The target is a PIN-like domain-containing protein from Chromatiaceae. Its site combines an exposed strand edge with the hydrophobic face of a neighboring helix, bordered by polar and charged side chains.

Target sequence: MTTHYLIDYESIQPKQLEGWLANETSITLFVGPQQHRLPIDLVMRMQALGERGRYVKIERAGKNALDFHLAFYLGELAAADPQARYRILSKDSGFDSLIAHLQARGLDVERLREDPAARDGSPAVADLPATPADGDEG

Starting minibinder, 67 residues: QEAFEAEFLERRRRRLQPYSERKARRRARRRARLARRGLDGEEDEDDVEVPIEEALILAAAYERAAQ

This is the structural model for those sequences.
Amino acid sequence: MTTHYLIDYESIQPKQLEGWLANETSITLFVGPQQHRLPIDLVMRMQALGERGRYVKIERAGKNALDFHLAFYLGELAAADPQARYRILSKDSGFDSLIAHLQARGLDVERLREDPAARDGSPAVADLPATPADGDEG
Amino acid sequence: QEAFEAEFLERRRRRLQPYSERKARRRARRRARLARRGLDGEEDEDDVEVPIEEALILAAAYERAAQ
Repeated sequence: MTTHYLIDYESIQPKQLEGWLANETSITLFVGPQQHRLPIDLVMRMQALGERGRYVKIERAGKNALDFHLAFYLGELAAADPQARYRILSKDSGFDSLIAHLQARGLDVERLREDPAARDGSPAVADLPATPADGDEG
Repeated sequence: QEAFEAEFLERRRRRLQPYSERKARRRARRRARLARRGLDGEEDEDDVEVPIEEALILAAAYERAAQ
């Protein structure tokens, strides 16, 4: 069973993705127009994911542009893989109305406010970017 | 020899190597500094960064979302 993580990088900037490779995992990382740099550890992990690690670079600034793009790609993925799990990594509760709608349609969609590896306690890096100021300063 | 997958992967790995080596050196210096002060802790400063355009070029899958 595949789990798709859709990461709102404007909201949460994970430093590493180590805990997210324990299962079949697909990552889509949404990077806003103001984000010009990414931490080397994140980039190396995304590279190691191969085709399971995808970037979506939002080229034009706009109110909620990242949110709208994330919602579109979530819909596209869910249509192609409706049995998969979907996890939106974002502190923006603006997604919650959409999530409730998708759940009512039978999709397994949740929003996470922090890296799930931090909650699991399994990775050696337990101090994950639930407070991700480091990633936004790049 | 661009047709060879191994050559492609090596080129991609090589482009990230300076960044990872810089981070390793900074981490080692910070650990040595903390050890001299008797502080015990893992400090990982993410001040080694890759430009987004370079990260995209090295990615196996990316999209530019033009509106």

The binder's first helix lays Leu16 and Tyr19 against target Ile40. Its segment from Val48 to Ile52 forms backbone hydrogen bonds along the strand edge, and its second helix covers target Tyr55. All structures and outcomes here come from computational prediction, not from experiment. Each candidate carries replacements made in the best design so far.

## Candidate 1

The binder takes leucine in place of Val48, which hydrogen-bonds to target Ile40, and tryptophan in place of Ile52, which touches target Val31, His36 and Leu38. The candidate ranks worse and has no reliable placement. The indole may be too bulky, though the leucine could also be responsible.

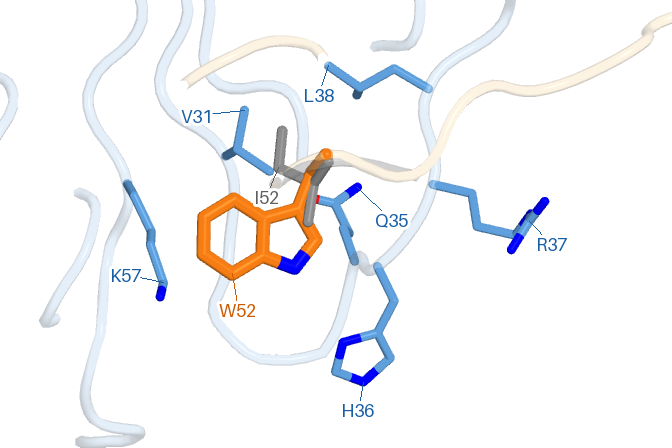
Tryptophan in place of Ile52 near target Val31, His36 and Leu38, with the old side chain gray, the new orange and the target blue. The close-ups each come from a single predicted structure, whose polar contacts are dashed; a bond that most other predictions lack is treated as absent in the text.

## Candidate 2

Aspartate stands in place of Glu49, which lies against target Arg37 and Leu38, and serine in place of Ala60, outside the interface. The ranking hardly moves, so the starting design stays. Aspartate keeps both contacts, suggesting that a shorter acid suffices.

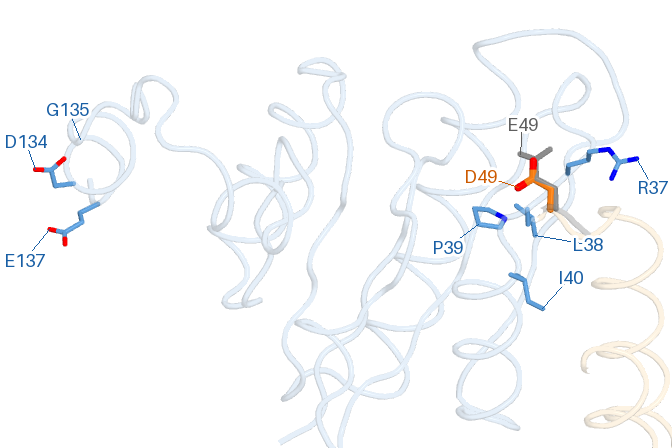
Aspartate in place of Glu49, beside target Arg37 and Leu38.

## Candidate 3

Leucine goes in place of Ser20, which grazes target Ile40 and Met44, and threonine in place of Ala66, which has no stable contact. The pair outperforms the start in silico and is carried forward. In a shifted pose, Leu20 rests on both hydrophobic residues and Thr66 hydrogen-bonds to target Glu51. Either gain may outweigh the new approach of binder Asp47 to the like-charged target Asp41.

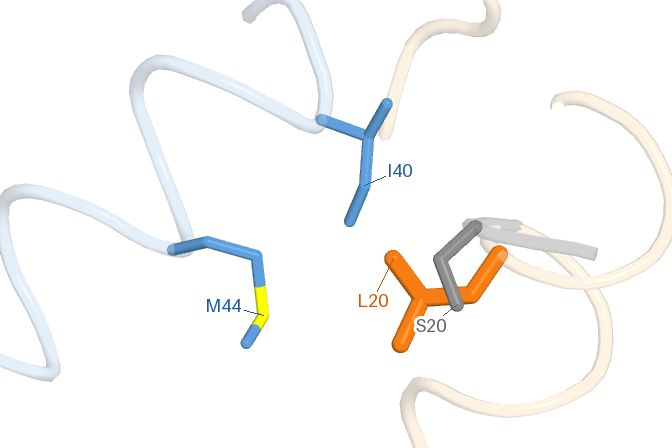
Leucine in place of Ser20, with target Ile40 and Met44.

## Candidate 4

Asparagine in place of Val48 and serine in place of Glu49 alter residues that meet target Ile40, Arg37 and Leu38. The candidate underperforms in silico, and its pose is uncertain. Asparagine favors an extended backbone less than valine does, which may loosen the strand pairing.

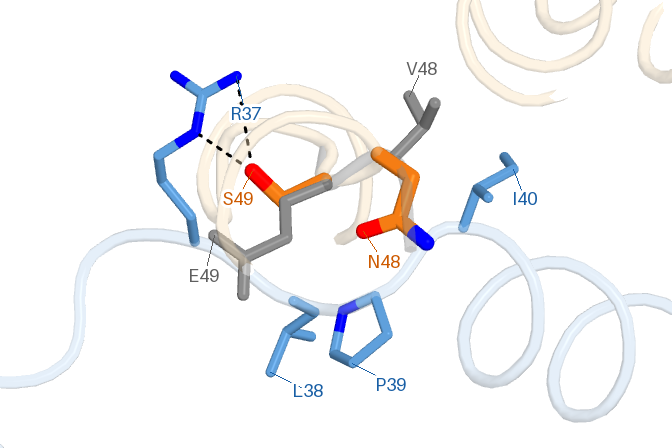
Asparagine and serine in place of Val48 and Glu49, along target Arg37 to Ile40.

## Candidate 5

This candidate has leucine in place of both Glu45 and Ile52, alanine in place of Val50 and lysine in place of Ala55. Glu45 is off the interface, while the others cover a patch including target Leu38, Val43 and Tyr55. It ranks far worse, with no dependable pose. Lost hydrophobic bulk and a buried charge are plausible causes.

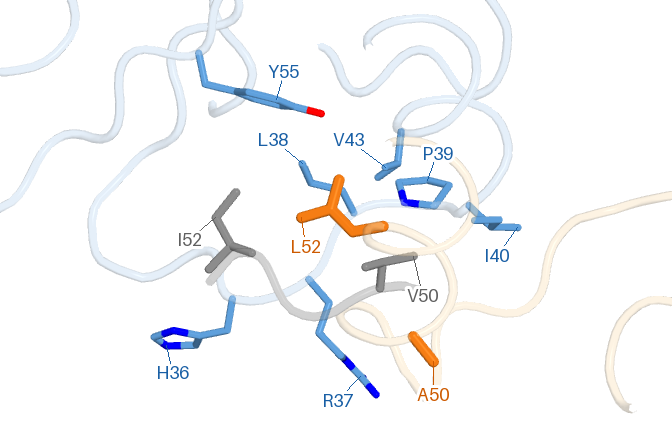
Alanine and leucine in place of Val50 and Ile52, overlaid on the earlier pose near target Leu38 and Val43.

## Candidate 6

The replacements are methionine in place of Glu49, histidine in place of Ile52, aspartate in place of Ala59 and glutamate in place of Gln67. The first two old residues touch the target strand, Ala59 touches target Tyr55, and Gln67 lacks a steady partner. The set is expected to hurt greatly. No pose is trustworthy, perhaps because polar groups now face hydrophobic surface.

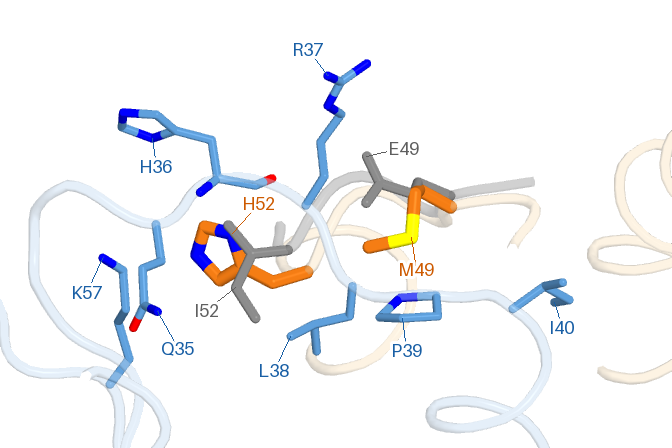
Methionine and histidine in place of Glu49 and Ile52, overlaid on the earlier pose near target His36 to Leu38.

## Candidate 7

Methionine comes in place of Val50, which sits against target Ile40 and Val43, and threonine in place of Tyr62, which covers target Gly50. The candidate ranks level and is not kept. Met50 retains the Val43 contact and the backbone bond to target Leu38, while Thr62 only skims the target. Position 50 apparently accepts a longer nonpolar chain.

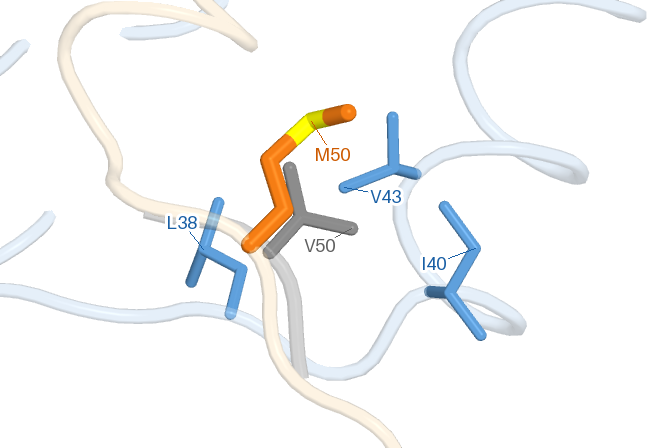
Methionine in place of Val50, among target Leu38, Ile40 and Val43.

## Candidate 8

Proline appears in place of Asp44, a loop residue off the interface, and arginine in place of Glu49, which touches target Arg37 and Leu38. The effect is about neutral, and neither is retained. Arg49 keeps those contacts and adds target Pro39, while the pose shifts and binder Thr66 loses its hydrogen bond. Negative charge at position 49 seems dispensable.

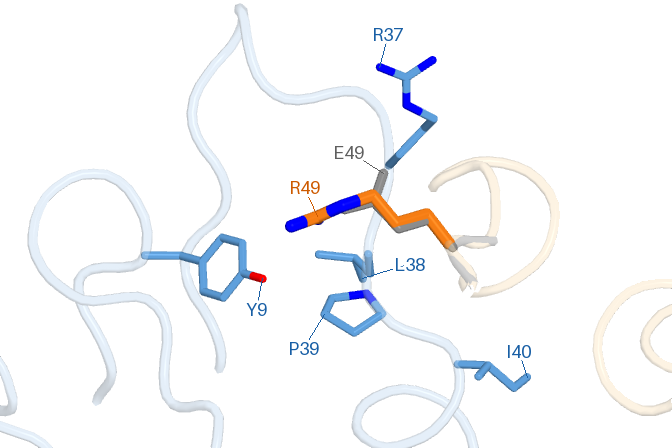
Arginine in place of Glu49, beside target Arg37, Leu38 and Pro39.

## Candidate 9

Alanine in place of Glu49 and glutamate in place of Val50 change the strand that pairs with target Leu38. The candidate underperforms severely in silico and cannot be placed reliably. A likely cause is the cost of burying a carboxylate against target Ile40 and Val43.

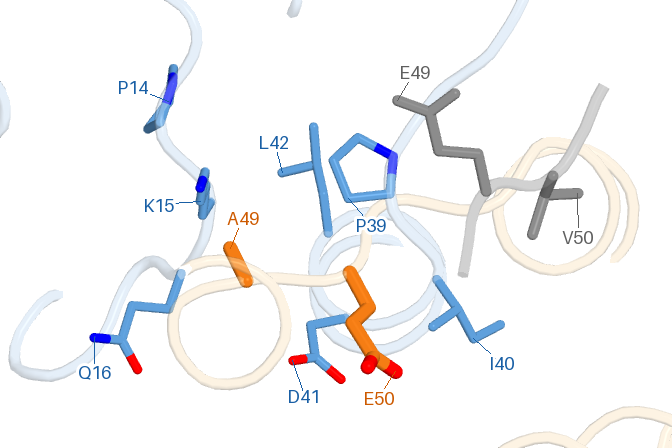
Alanine and glutamate in place of Glu49 and Val50, overlaid on the earlier pose near target Pro39 and Ile40.

## Candidate 10

The first helix takes arginine in place of Glu2, which has no lasting contact, and glutamine in place of Arg12, which leans on target Gln47. The ranking is similar, and the best design so far stands. Gln12 scarcely reaches Gln47. The shifted pose loses both binder Thr66's hydrogen bond and the like-charge pairing with target Asp41, changes that may cancel.

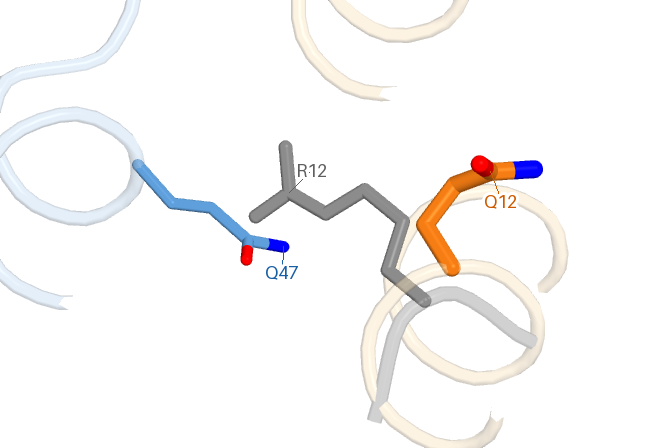
Glutamine in place of Arg12, with target Gln47.

## Candidate 11

Here tyrosine is in place of Phe8, glutamate in place of both Asp47 and Ala59, and leucine in place of Tyr62. Phe8 has no steady contact; the others adjoin target Asp41, Tyr55 and Gly50, respectively. The candidate ranks better and becomes the best design so far.

As the pose shifts, Tyr8 hydrogen-bonds to target Gln47, and Glu59 to the backbone of target Tyr55. Glu47 reaches target Lys15 but remains near Asp41, and Leu62 still covers Gly50. The added hydrogen bonds may explain the gain, although no replacement is tested alone.

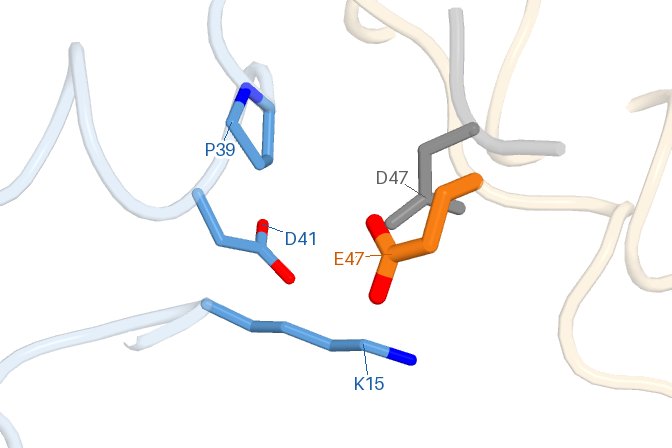
Glutamate in place of Asp47 near target Lys15, Pro39 and Asp41, with the old binder overlaid on the new pose.

## Candidate 12

Lysine goes in place of Arg31, off the interface, and aspartate in place of Thr66, the hydrogen-bond partner of target Glu51. The pair ranks far worse. Asp66 sets a negative charge beside Glu51, and binder Tyr8 loses its bond to target Gln47. Exchanging a hydrogen bond for repulsion is the probable cause.

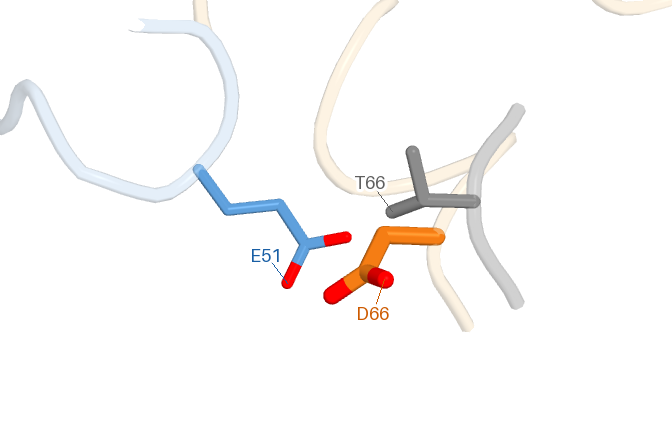
Aspartate in place of Thr66, beside target Glu51.

## Candidate 13

This candidate carries lysine in place of Arg12, asparagine in place of Ile52, glutamine in place of Glu59 and phenylalanine in place of Leu62. Their target contacts include Gln47, Leu38, Tyr55 and Gly50, respectively. The combination is expected to hurt badly and yields no credible pose. A polar amide at position 52 may be a poor partner for Leu38.

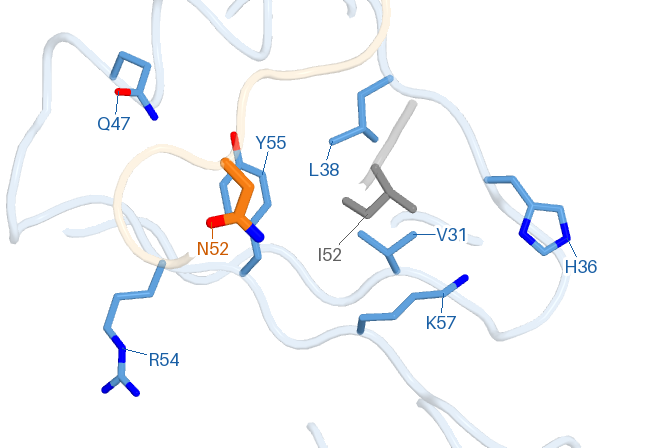
Asparagine in place of Ile52, overlaid on the earlier pose near target Val31, His36 and Leu38.

## Candidate 14

Glutamine in place of Arg11 and leucine in place of Ala61 alter positions without stable target contacts. The pair is expected to help, and both are kept. Neither new residue engages the target, yet binder Ile52 gains contact with target Val31 and Lys57. The contacts do not reveal how this comes about.

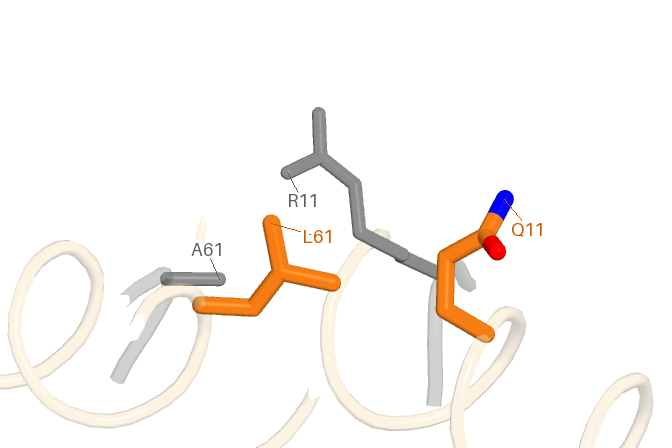
Glutamine and leucine in place of Arg11 and Ala61, with no target residue near enough to draw.

## Candidate 15

Arginine stands in place of both Lys23, which forms a salt bridge with target Asp41, and Val50, which touches target Ile40 and Val43. The candidate ranks far worse, its placement unresolved. Since position 23 keeps its charge, the likelier culprit is the new charge on the hydrophobic patch.

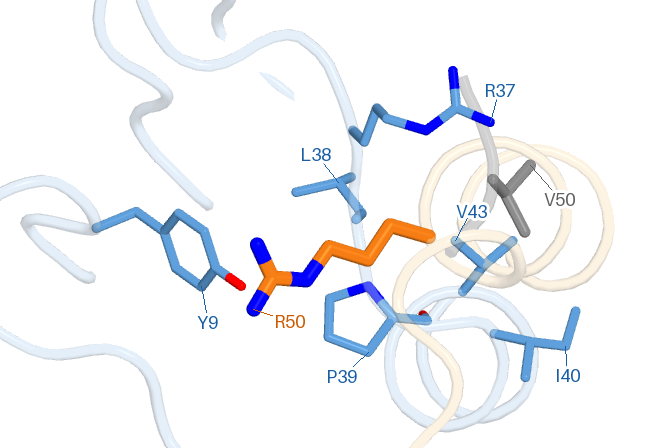
Arginine in place of Val50, overlaid on the earlier pose near target Leu38, Ile40 and Val43.

## Candidate 16

Leucine comes in place of Val48, which lies on target Ile40, and alanine in place of Glu49, which touches target Arg37 and Leu38. In silico the pair underperforms by a wide margin, without a reliable pose. Strand pairing may depend on valine's β-branching, on a side chain larger than alanine at position 49, or on both.

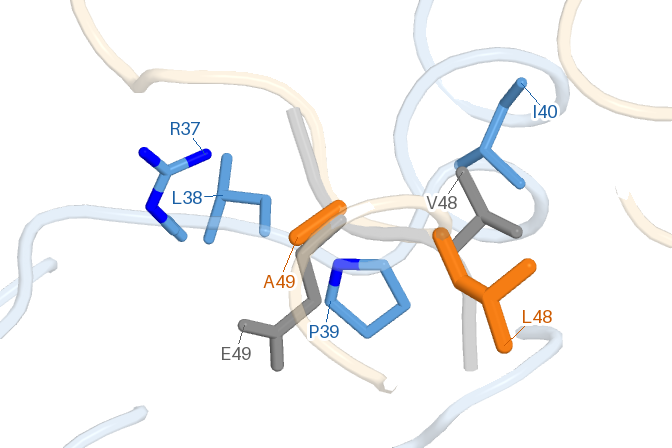
Leucine and alanine in place of Val48 and Glu49, along target Arg37 to Ile40.

## Candidate 17

Tryptophan is in place of Glu53, which brushes target His36, and glutamate in place of Ala55, which rests on target Tyr55. The result ranks far worse. Trp53 finds no steady partner, and Glu55 contacts target Val43 and hydrogen-bonds to target Gln47 and Tyr55. Binder Leu58 and Leu56 lose their packing on those last two residues, so the new bonds may not repay a partly buried charge and disturbed packing.

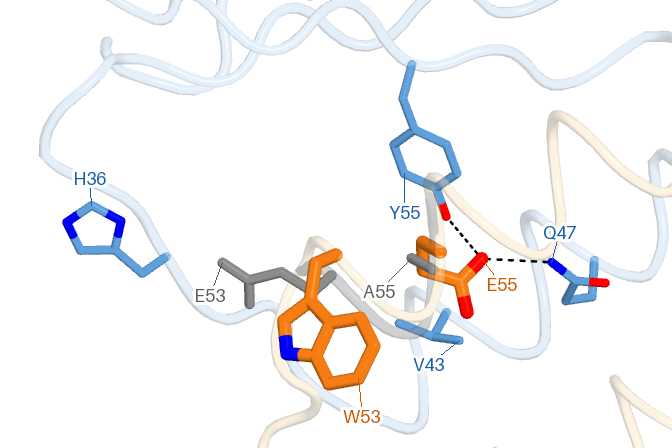
Tryptophan and glutamate in place of Glu53 and Ala55, with target His36, Val43, Gln47 and Tyr55.

## The resulting design

The best design overall is candidate 14, which includes the replacements of candidates 3 and 11. It ranks far better than the start, and its interface is predicted with confidence.

Final sequence: QEAFEAEYLEQRRRRLQPYLERKARRRARRRARLARRGLDGEEDEDEVEVPIEEALILEALLERATQ

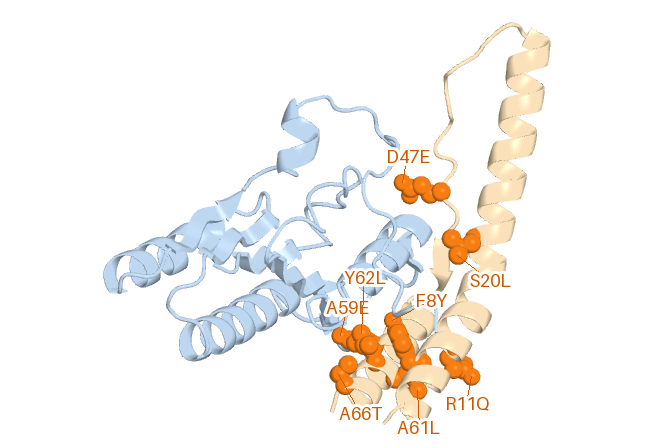
The final complex, with the target pale blue, the binder pale orange and side chains that differ from the start as orange spheres.

The predictions favor a binder whose positions 48, 50 and 52 pair with the backbone of target Ile40, Leu38 and His36. Valine suits 48, valine or methionine 50, and isoleucine 52. Every candidate altering 48 or 52 ranks lower, though always with other replacements present. Position 49 accepts either charge, but alanine and serine there occur only in lower-ranked candidates.

Around this core, the favored design covers target Ile40, Val43 and Met44 with Leu16, Tyr19 and Leu20, and target Tyr55 with Ala55 and Leu56. At the polar rim, binder Tyr8, Glu59 and Thr66 hydrogen-bond to target Gln47, Tyr55 and Glu51, while binder Lys23 and Glu63 form salt bridges with target Asp41 and Arg54. The predictions disfavor charge at binder positions 50 and 55, polar or bulky groups at 52, and an acid at 66 facing target Glu51.